Q: What is the starting design, and how does it sit on its target?

A: It is a 63-residue minibinder against an MPN domain-containing protein from Xanthomonadaceae. All structures and binding changes here are computed by structure prediction, not measured.

Q: These are the sequences.

Target: MVARSHSLALANAPRVLSDDAIRVRDDRVITRALRVLERRASIPGQSLGDVSTCEAFFRLRLGGETREHFEVAFMDGQHRLIAVERLFSGSASGAEVHPRVVVQRALALNAVSVLMAHNHPSGYSEPSAADRAVTARLKSALQLVEVRLLDHFVVTATQAVSMAARGWI

Starting binder: SRKERILARLQRVLEIMENRRAKVQKKRREDPGNPKYDERFEMIEELIADIREFIEELKRELQ

Folding the sequences together gives this model.
């Protein structure tokens, strides 16, 4: 009886991936991980969970980006993740962050709390004075409409720094 | 419905914001030239206008 593997010849073939194929494979893994975290975050009472899960989530989304992006995760009254939106992108200036736009989206989505994140493509993860100032302005604007700013993460490829853990929120 | 719940929340938020506007305006009169109250008042005015726009859009969609 010939019950041998159909893949024996394929198992002996060399497996060489180009740099582009490796990147595509890795991007697919990242996309799958984000989908898992987003589905878990849609369960009532479980949002994105603890700080380390939030850090992992935003590192997966932003850690590989070559431009600065500012993202907001919106949560409802049952602590479910409603949406994550990349609201501002561009050069390194914090001048492009507009608190009114974040408030408009929070109200349109009926969010009651938000998490925010932006990346530093330089790899320098320490929040700047400008980052702290824009966070304070965002907190104040969101408080006016009874939306809670839970945290702001500064993201690099290697880490995400929680501003709430620093006592700055 | 979901749109009706959002509308009810926006109407409540508008009422809160109108009260906040009155309180900030009182503080502006009591401490003239303080830029933090001027900036807060301007933000509140802009947000009130935005909230009213959202409310009118939702009312139109519910008709």
């Amino acid at each position: 009886m010939v019950a041998r593997s159909h893949s024996l010849a394929l198992a002996n073939a060399p497996r060489v991936l180009s740099d582009d194929a490796i990147r595509v494979r890795d991007d697919r893994v990242i996309t799958r991980a984000l989908r898992v975290l987003e589905r878990r975050a849609s369960i009532p009472g479980q949002s994105l969970g603890d700080v380390s899960t939030c850090e992992a989530f935003f590192r997966l989304r932003l850690g590989g980006e070559t431009r600065e992006h500012f993202e907001v995760a919106f949560m409802d009254g049952q602590h479910r993740l409603i949406a994550v939106e990349r609201l501002f992108s561009g050069s390194a200036s914090g001048a492009e962050v507009h608190p009114r736009v974040v408030v408009q989206r929070a109200l349109a989505l009926n969010a009651v709390s938000v998490l925010m994140a932006h990346n530093h493509p330089s790899g320098y993860s320490e929040p700047s004075a400008a980052d702290r100032a824009v966070t304070a302005r965002l907190k104040s604007a969101l408080q006016l409409v009874e939306v809670r700013l839970l945290d702001h993460f500064v993201v690099t490829a290697t880490q995400a720094v929680s501003m709430a853990a620093r006592g700055w929120i | 419905s979901r749109k009706e719940r959002i509308l009810a929340r926006l109407q409540r938020v508008l009422e809160i914001m109108e009260n906040r506007r009155a309180k900030v305006q009182k503080k502006r009169r009591e401490d003239p030239g303080n830029p933090k109250y001027d900036e807060r008042f301007e933000m509140i005015e802009e947000l009130i206008a935005d909230i009213r726009e959202f409310i009118e859009e939702l009312k139109r969609e519910l008709q």

Which residues meet?

A: Two binder helices lie against two target helices and their neighbouring loops. On the binder's first helix, I6 touches the target's N110, and R9 hydrogen-bonds to N110 and the backbone of A111. L10 meets L107, V13 meets V145, and M17 and R20 reach L144.

On the second helix, M43, I44 and L47 gather around the target's L144, while I51 and F54 cover L107. E46 rests against the target's R100, and D50 forms a salt bridge with it. Throughout, residues numbered above 63 belong to the target, and each round is compared with the best design so far, called the reference.

Q: Is M17L predicted to strengthen or weaken binding?

A: To strengthen it, so this variant becomes the reference. Both side chains lie against the target's L144 from the first helix, so the contacts alone don't explain the gain. Leucine is branched and less flexible than methionine, and may give up less freedom in settling there.

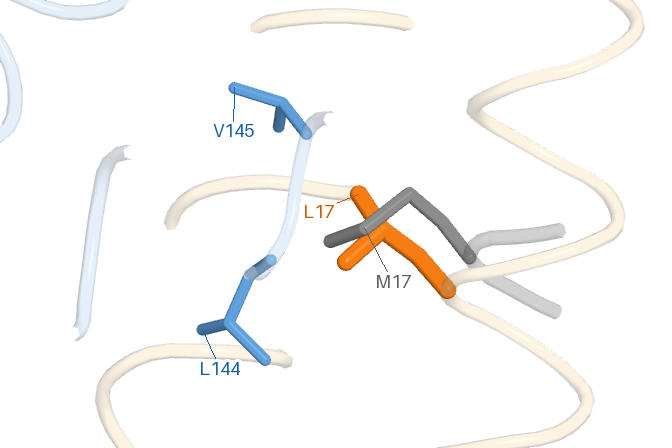
M17L beside the target's L144 and V145, with the old side chain gray, the new one orange and target residues blue. The close-ups each come from a single predicted structure, whose polar contacts are dashed; the description keeps to bonds found in a majority of the models.

Q: Is the L10V variant a stronger predicted binder than the reference?

A: Yes, and the edit is kept. L10 sits against the target's L107, which the shorter valine only grazes. Meanwhile the binder's F54 regains a contact with L107 seen in the starting design. Trimming the first helix here may let the second settle more closely.

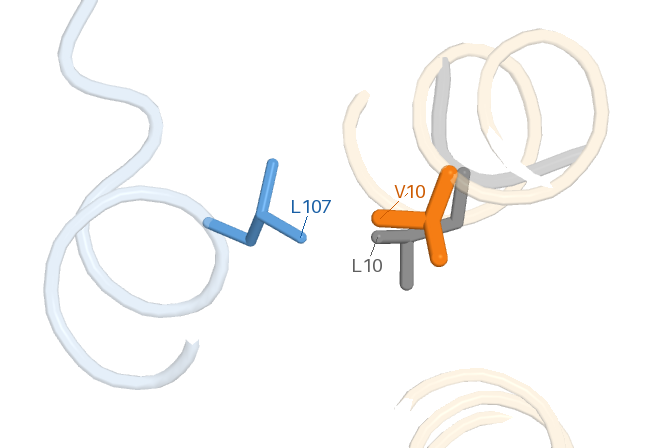
L10V next to the target's L107.

Q: Would M43E change predicted binding?

A: Yes, it would be far weaker, and the edit is dropped. In the reference, M43 on the second helix touches the target's P99 and A141. With glutamate, the binder has no reliable placement. A carboxylate probably pays heavily for shedding water beside these nonpolar residues.

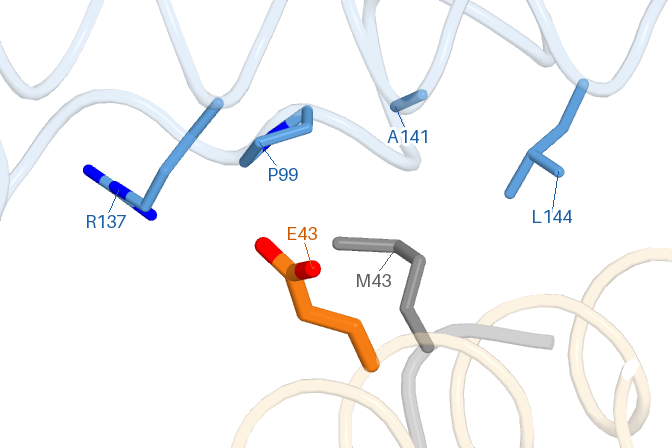
M43E with the target's P99, R137, A141 and L144.

Q: Hypothetically, would L47Q make binding worse or better?

A: Much worse in the prediction, so leucine stays. L47 reaches from the second helix to the target's R100, V103 and L144, bridging both target helices. The variant cannot be positioned with any certainty. Glutamine's amide likely lacks hydrogen-bond partners in this largely greasy spot.

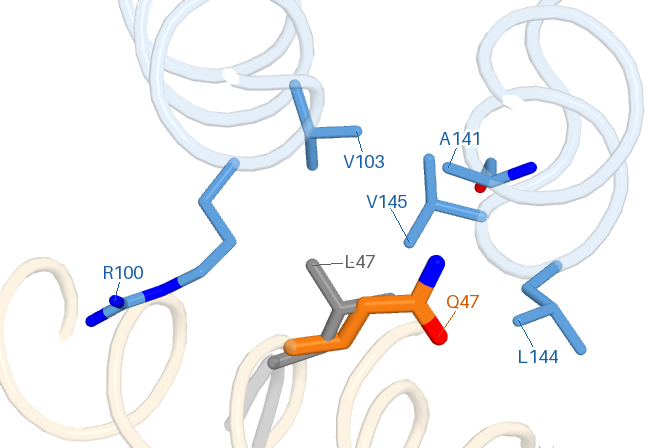
L47Q overlaid on the reference pose, near the target's R100, V103, A141, L144 and V145.

Q: Is I16L expected to strengthen or weaken binding?

A: To strengthen it, and it joins the reference. Either residue leans from the first helix onto E146, in a target loop. The binder's R20 also gains a hydrogen bond to the backbone of Q143. Leucine suits a helix better than isoleucine does, and its different shape may help R20 approach.

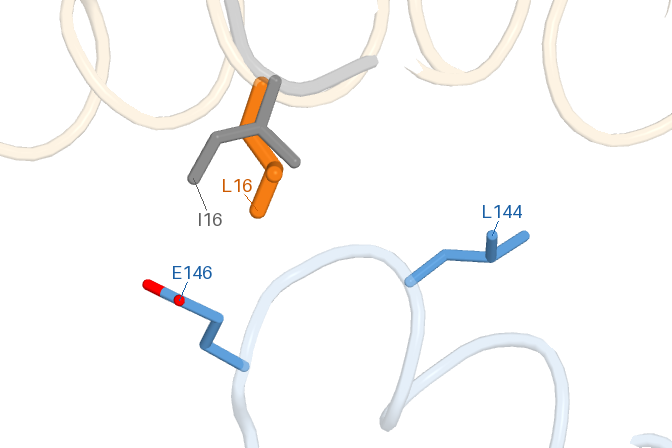
I16L alongside the target's L144 and E146.

Q: Does A22V give a stronger predicted binder than the reference?

A: No, an equivalent one, and it is not adopted. Neither alanine nor valine at this first-helix position keeps in touch with the target, so the extra nonpolar bulk presumably has nothing to bind.

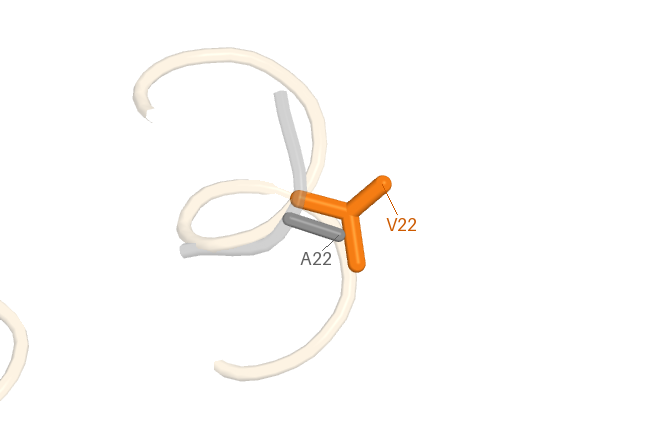
A22V, with no target residue close enough to show.

Q: Would M43Q leave the binder holding the target any differently?

A: Yes, more weakly by the prediction, so it is set aside. Methionine at this stage touches the target's A141. Glutamine touches L144 instead, and the binder's R20 loses its bond to the Q143 backbone. The neutral amide does less harm than glutamate, but the site seems to prefer a nonpolar chain.

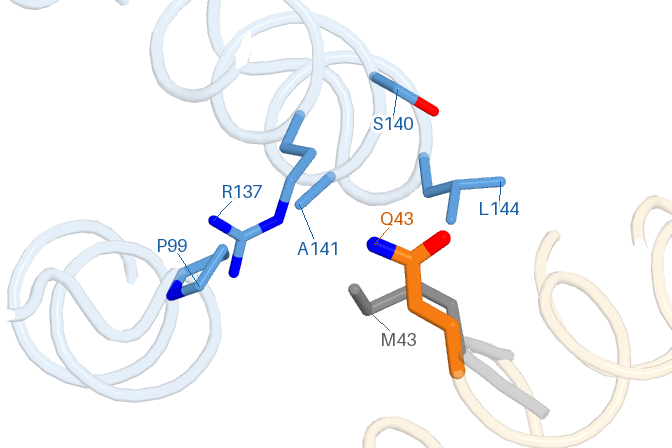
M43Q among the target's P99, R137, S140, A141 and L144.

Q: Would E46L make modelled binding worse or better?

A: Better, and it is carried forward. E46 on the second helix lies against the target's R100 without forming a salt bridge. Leucine keeps that contact, and the binder's M43 shifts from A141 to R100. Arginine has a hydrocarbon stem beneath its charged tip, which leucine and methionine may cover well together.

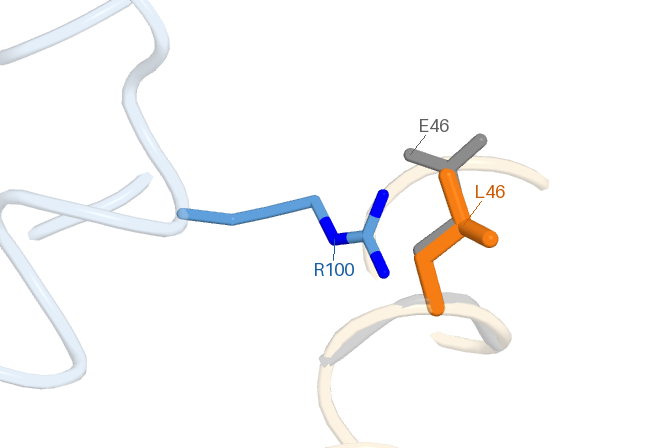
E46L beside the target's R100.

Q: Is K26A predicted to strengthen or weaken binding?

A: Neither; it stays about the same, and so does the reference. Position 26, far along the first helix, has no lasting contact with the target as lysine or alanine. Its charge appears to matter little to the interface.

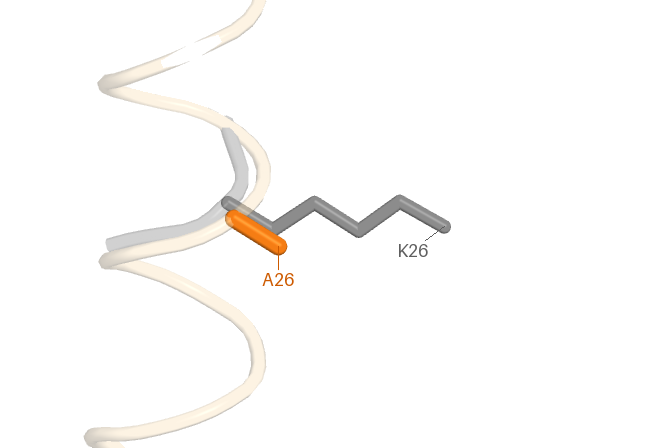
K26A, with no target residue within drawing range.

Q: Is the V13A variant expected to bind more strongly than the reference?

A: No, more weakly, so valine remains. V13 on the first helix meets the target's V145. Alanine touches both V145 and L107, while the binder's R9 gains a contact with L107 and R40 a hydrogen bond to S140.

However, the binder's R2 loses a hydrogen bond to the L109 backbone, M43 leaves R100, and L47 leaves L144. The binder may be shifting to fill the space valine vacates, at the expense of its fit elsewhere.

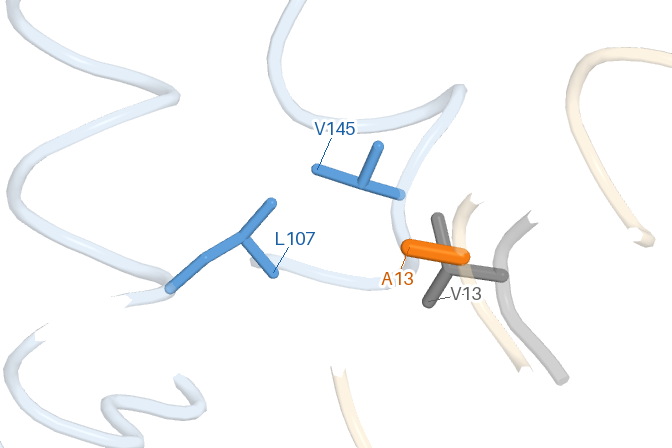
V13A facing the target's L107 and V145.

Q: Would V13D make any difference to predicted binding?

A: Yes, it would weaken it greatly, and it is discarded. Valine's contact with the target's V145 gives way to a complex with no dependable arrangement. Aspartate would put a charge against a hydrophobic surface, near the acidic E146. With the alanine result, this suggests the position needs both nonpolar character and enough bulk.

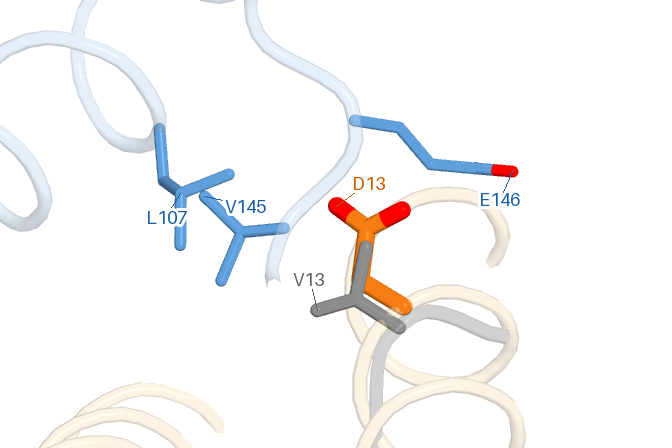
V13D overlaid on the reference pose, by the target's L107, V145 and E146.

Q: Hypothetically, would R9Q make this a worse or better binder?

A: Far worse, as computed, so arginine stays. From the first helix, R9 hydrogen-bonds to N110 and the backbone of A111 in a target loop. With glutamine, the binder's position becomes uncertain. Glutamine can donate hydrogen bonds, but it is shorter and uncharged, and probably cannot reproduce that grip.

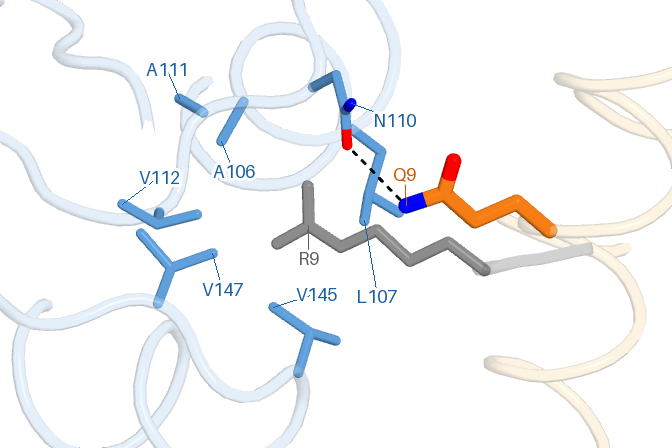
R9Q near the target's L107, N110, A111 and V112.

Q: Is R9L predicted to strengthen or weaken binding?

A: To weaken it sharply, and it too is dropped. Leucine's side chain cannot make either of arginine's bonds to the target loop, and no trustworthy binding arrangement emerges. Since polar and nonpolar replacements both fare badly, arginine's long reach and charged, hydrogen-bonding tip seem to be what counts.

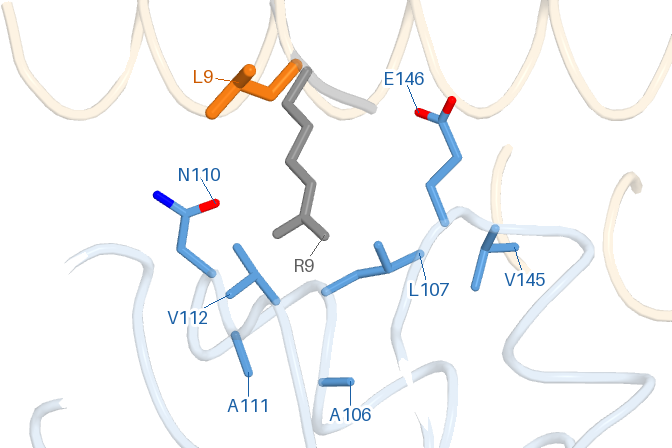
R9L overlaid on the reference pose, near the target's L107, N110, A111 and V112.

Q: Does I51R yield a stronger modelled binder than the reference?

A: No, a much weaker one, so isoleucine is retained. I51 on the second helix rests against the target's L107, whereas the arginine variant has no well-defined placement. A long, charged side chain is probably hard to accommodate on this hydrophobic patch.

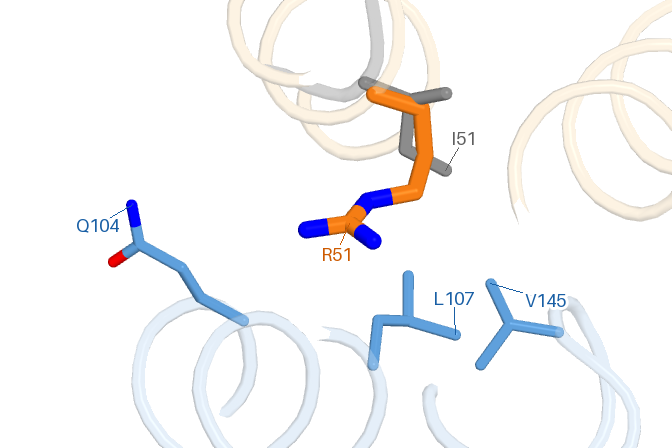
I51R overlaid on the reference pose, with the target's Q104, L107 and V145.

Q: Would M43R alter how tightly the binder is expected to hold?

A: Yes, far less tightly, and methionine stays. M43 now lies along the target's R100, and with arginine the prediction cannot settle on a complex. Repulsion from R100 may contribute, but glutamate is also very damaging here and glutamine less so. The likelier common cause is the loss of a nonpolar contact, made worse by either charge.

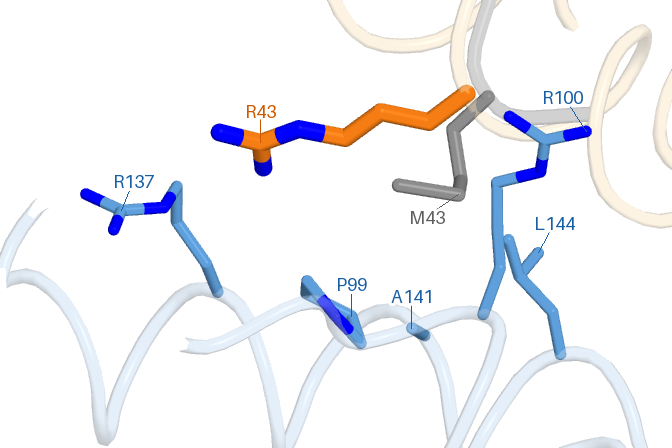
M43R overlaid on the reference pose, among the target's P99, R100, R137, A141 and L144.

Q: Would D50N make predicted binding worse or better?

A: Worse, so it is not taken up. D50 on the second helix forms a salt bridge with the target's R100, which asparagine merely brushes. The binder's M43 also moves from R100 back to A141. Because the two side chains are nearly the same shape, the negative charge is probably what matters.

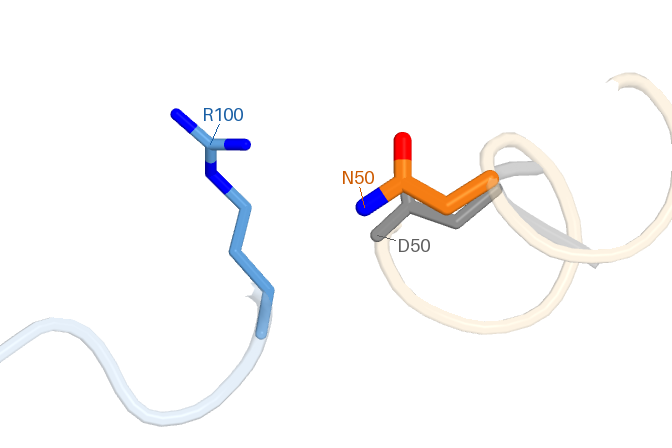
D50N opposite the target's R100.

Q: Is R2I expected to strengthen or weaken binding?

A: Neither; it comes out about level, and the reference is unchanged. R2, at the start of the first helix, hydrogen-bonds to the backbone of the target's L109. Isoleucine gives that up and only skims N110, while the binder's R40 gains a contact with L144. The bond at this edge may be worth little, or the new contact may offset its loss.

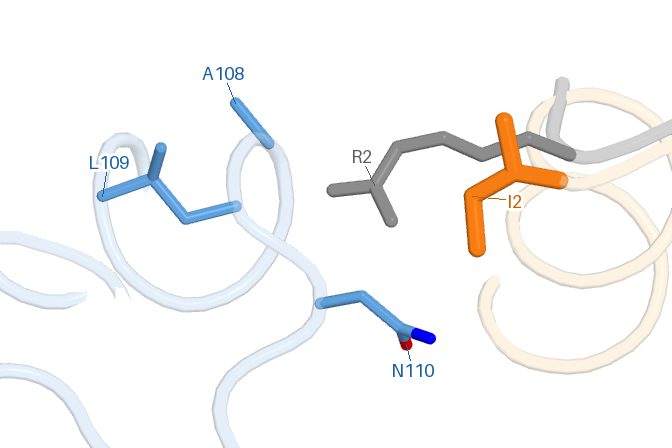
R2I beside the target's A108, L109 and N110.

Q: Which design is best overall?

A: The one carrying L10V+I16L+M17L+E46L. It is predicted to bind far better than the starting design, and its interface is modelled with confidence.

Final binder: SRKERILARVQRVLELLENRRAKVQKKRREDPGNPKYDERFEMIELLIADIREFIEELKRELQ

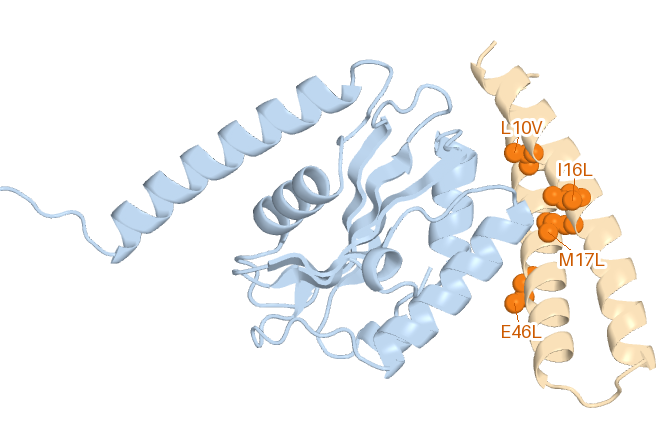
The whole final complex, with the target pale blue, the binder pale orange and side chains that differ from the start as orange spheres.

Q: What does this target want from a binder?

A: The predictions favor nonpolar cover over the target's V103, L107, L144 and V145. The binder supplies it with V13, L47 and I51, joined by L17 and by I44 and F54, which no round edits. Shape matters too: leucine is preferred at 16 and 17, and valine beats leucine at 10, but alanine seems too small at 13.

They also favor two polar anchors: R9, bonding to the target's N110 and A111 backbone, and D50, pairing with the target's R100. Alongside that salt bridge, R100 appears to want nonpolar neighbours, namely M43 and L46.

The edits tried at binder positions 2, 22 and 26 make little predicted difference. What the predictions disfavor is replacing either anchor, putting an amide at 43 or 47, or placing a charge at 13, 43 or 51.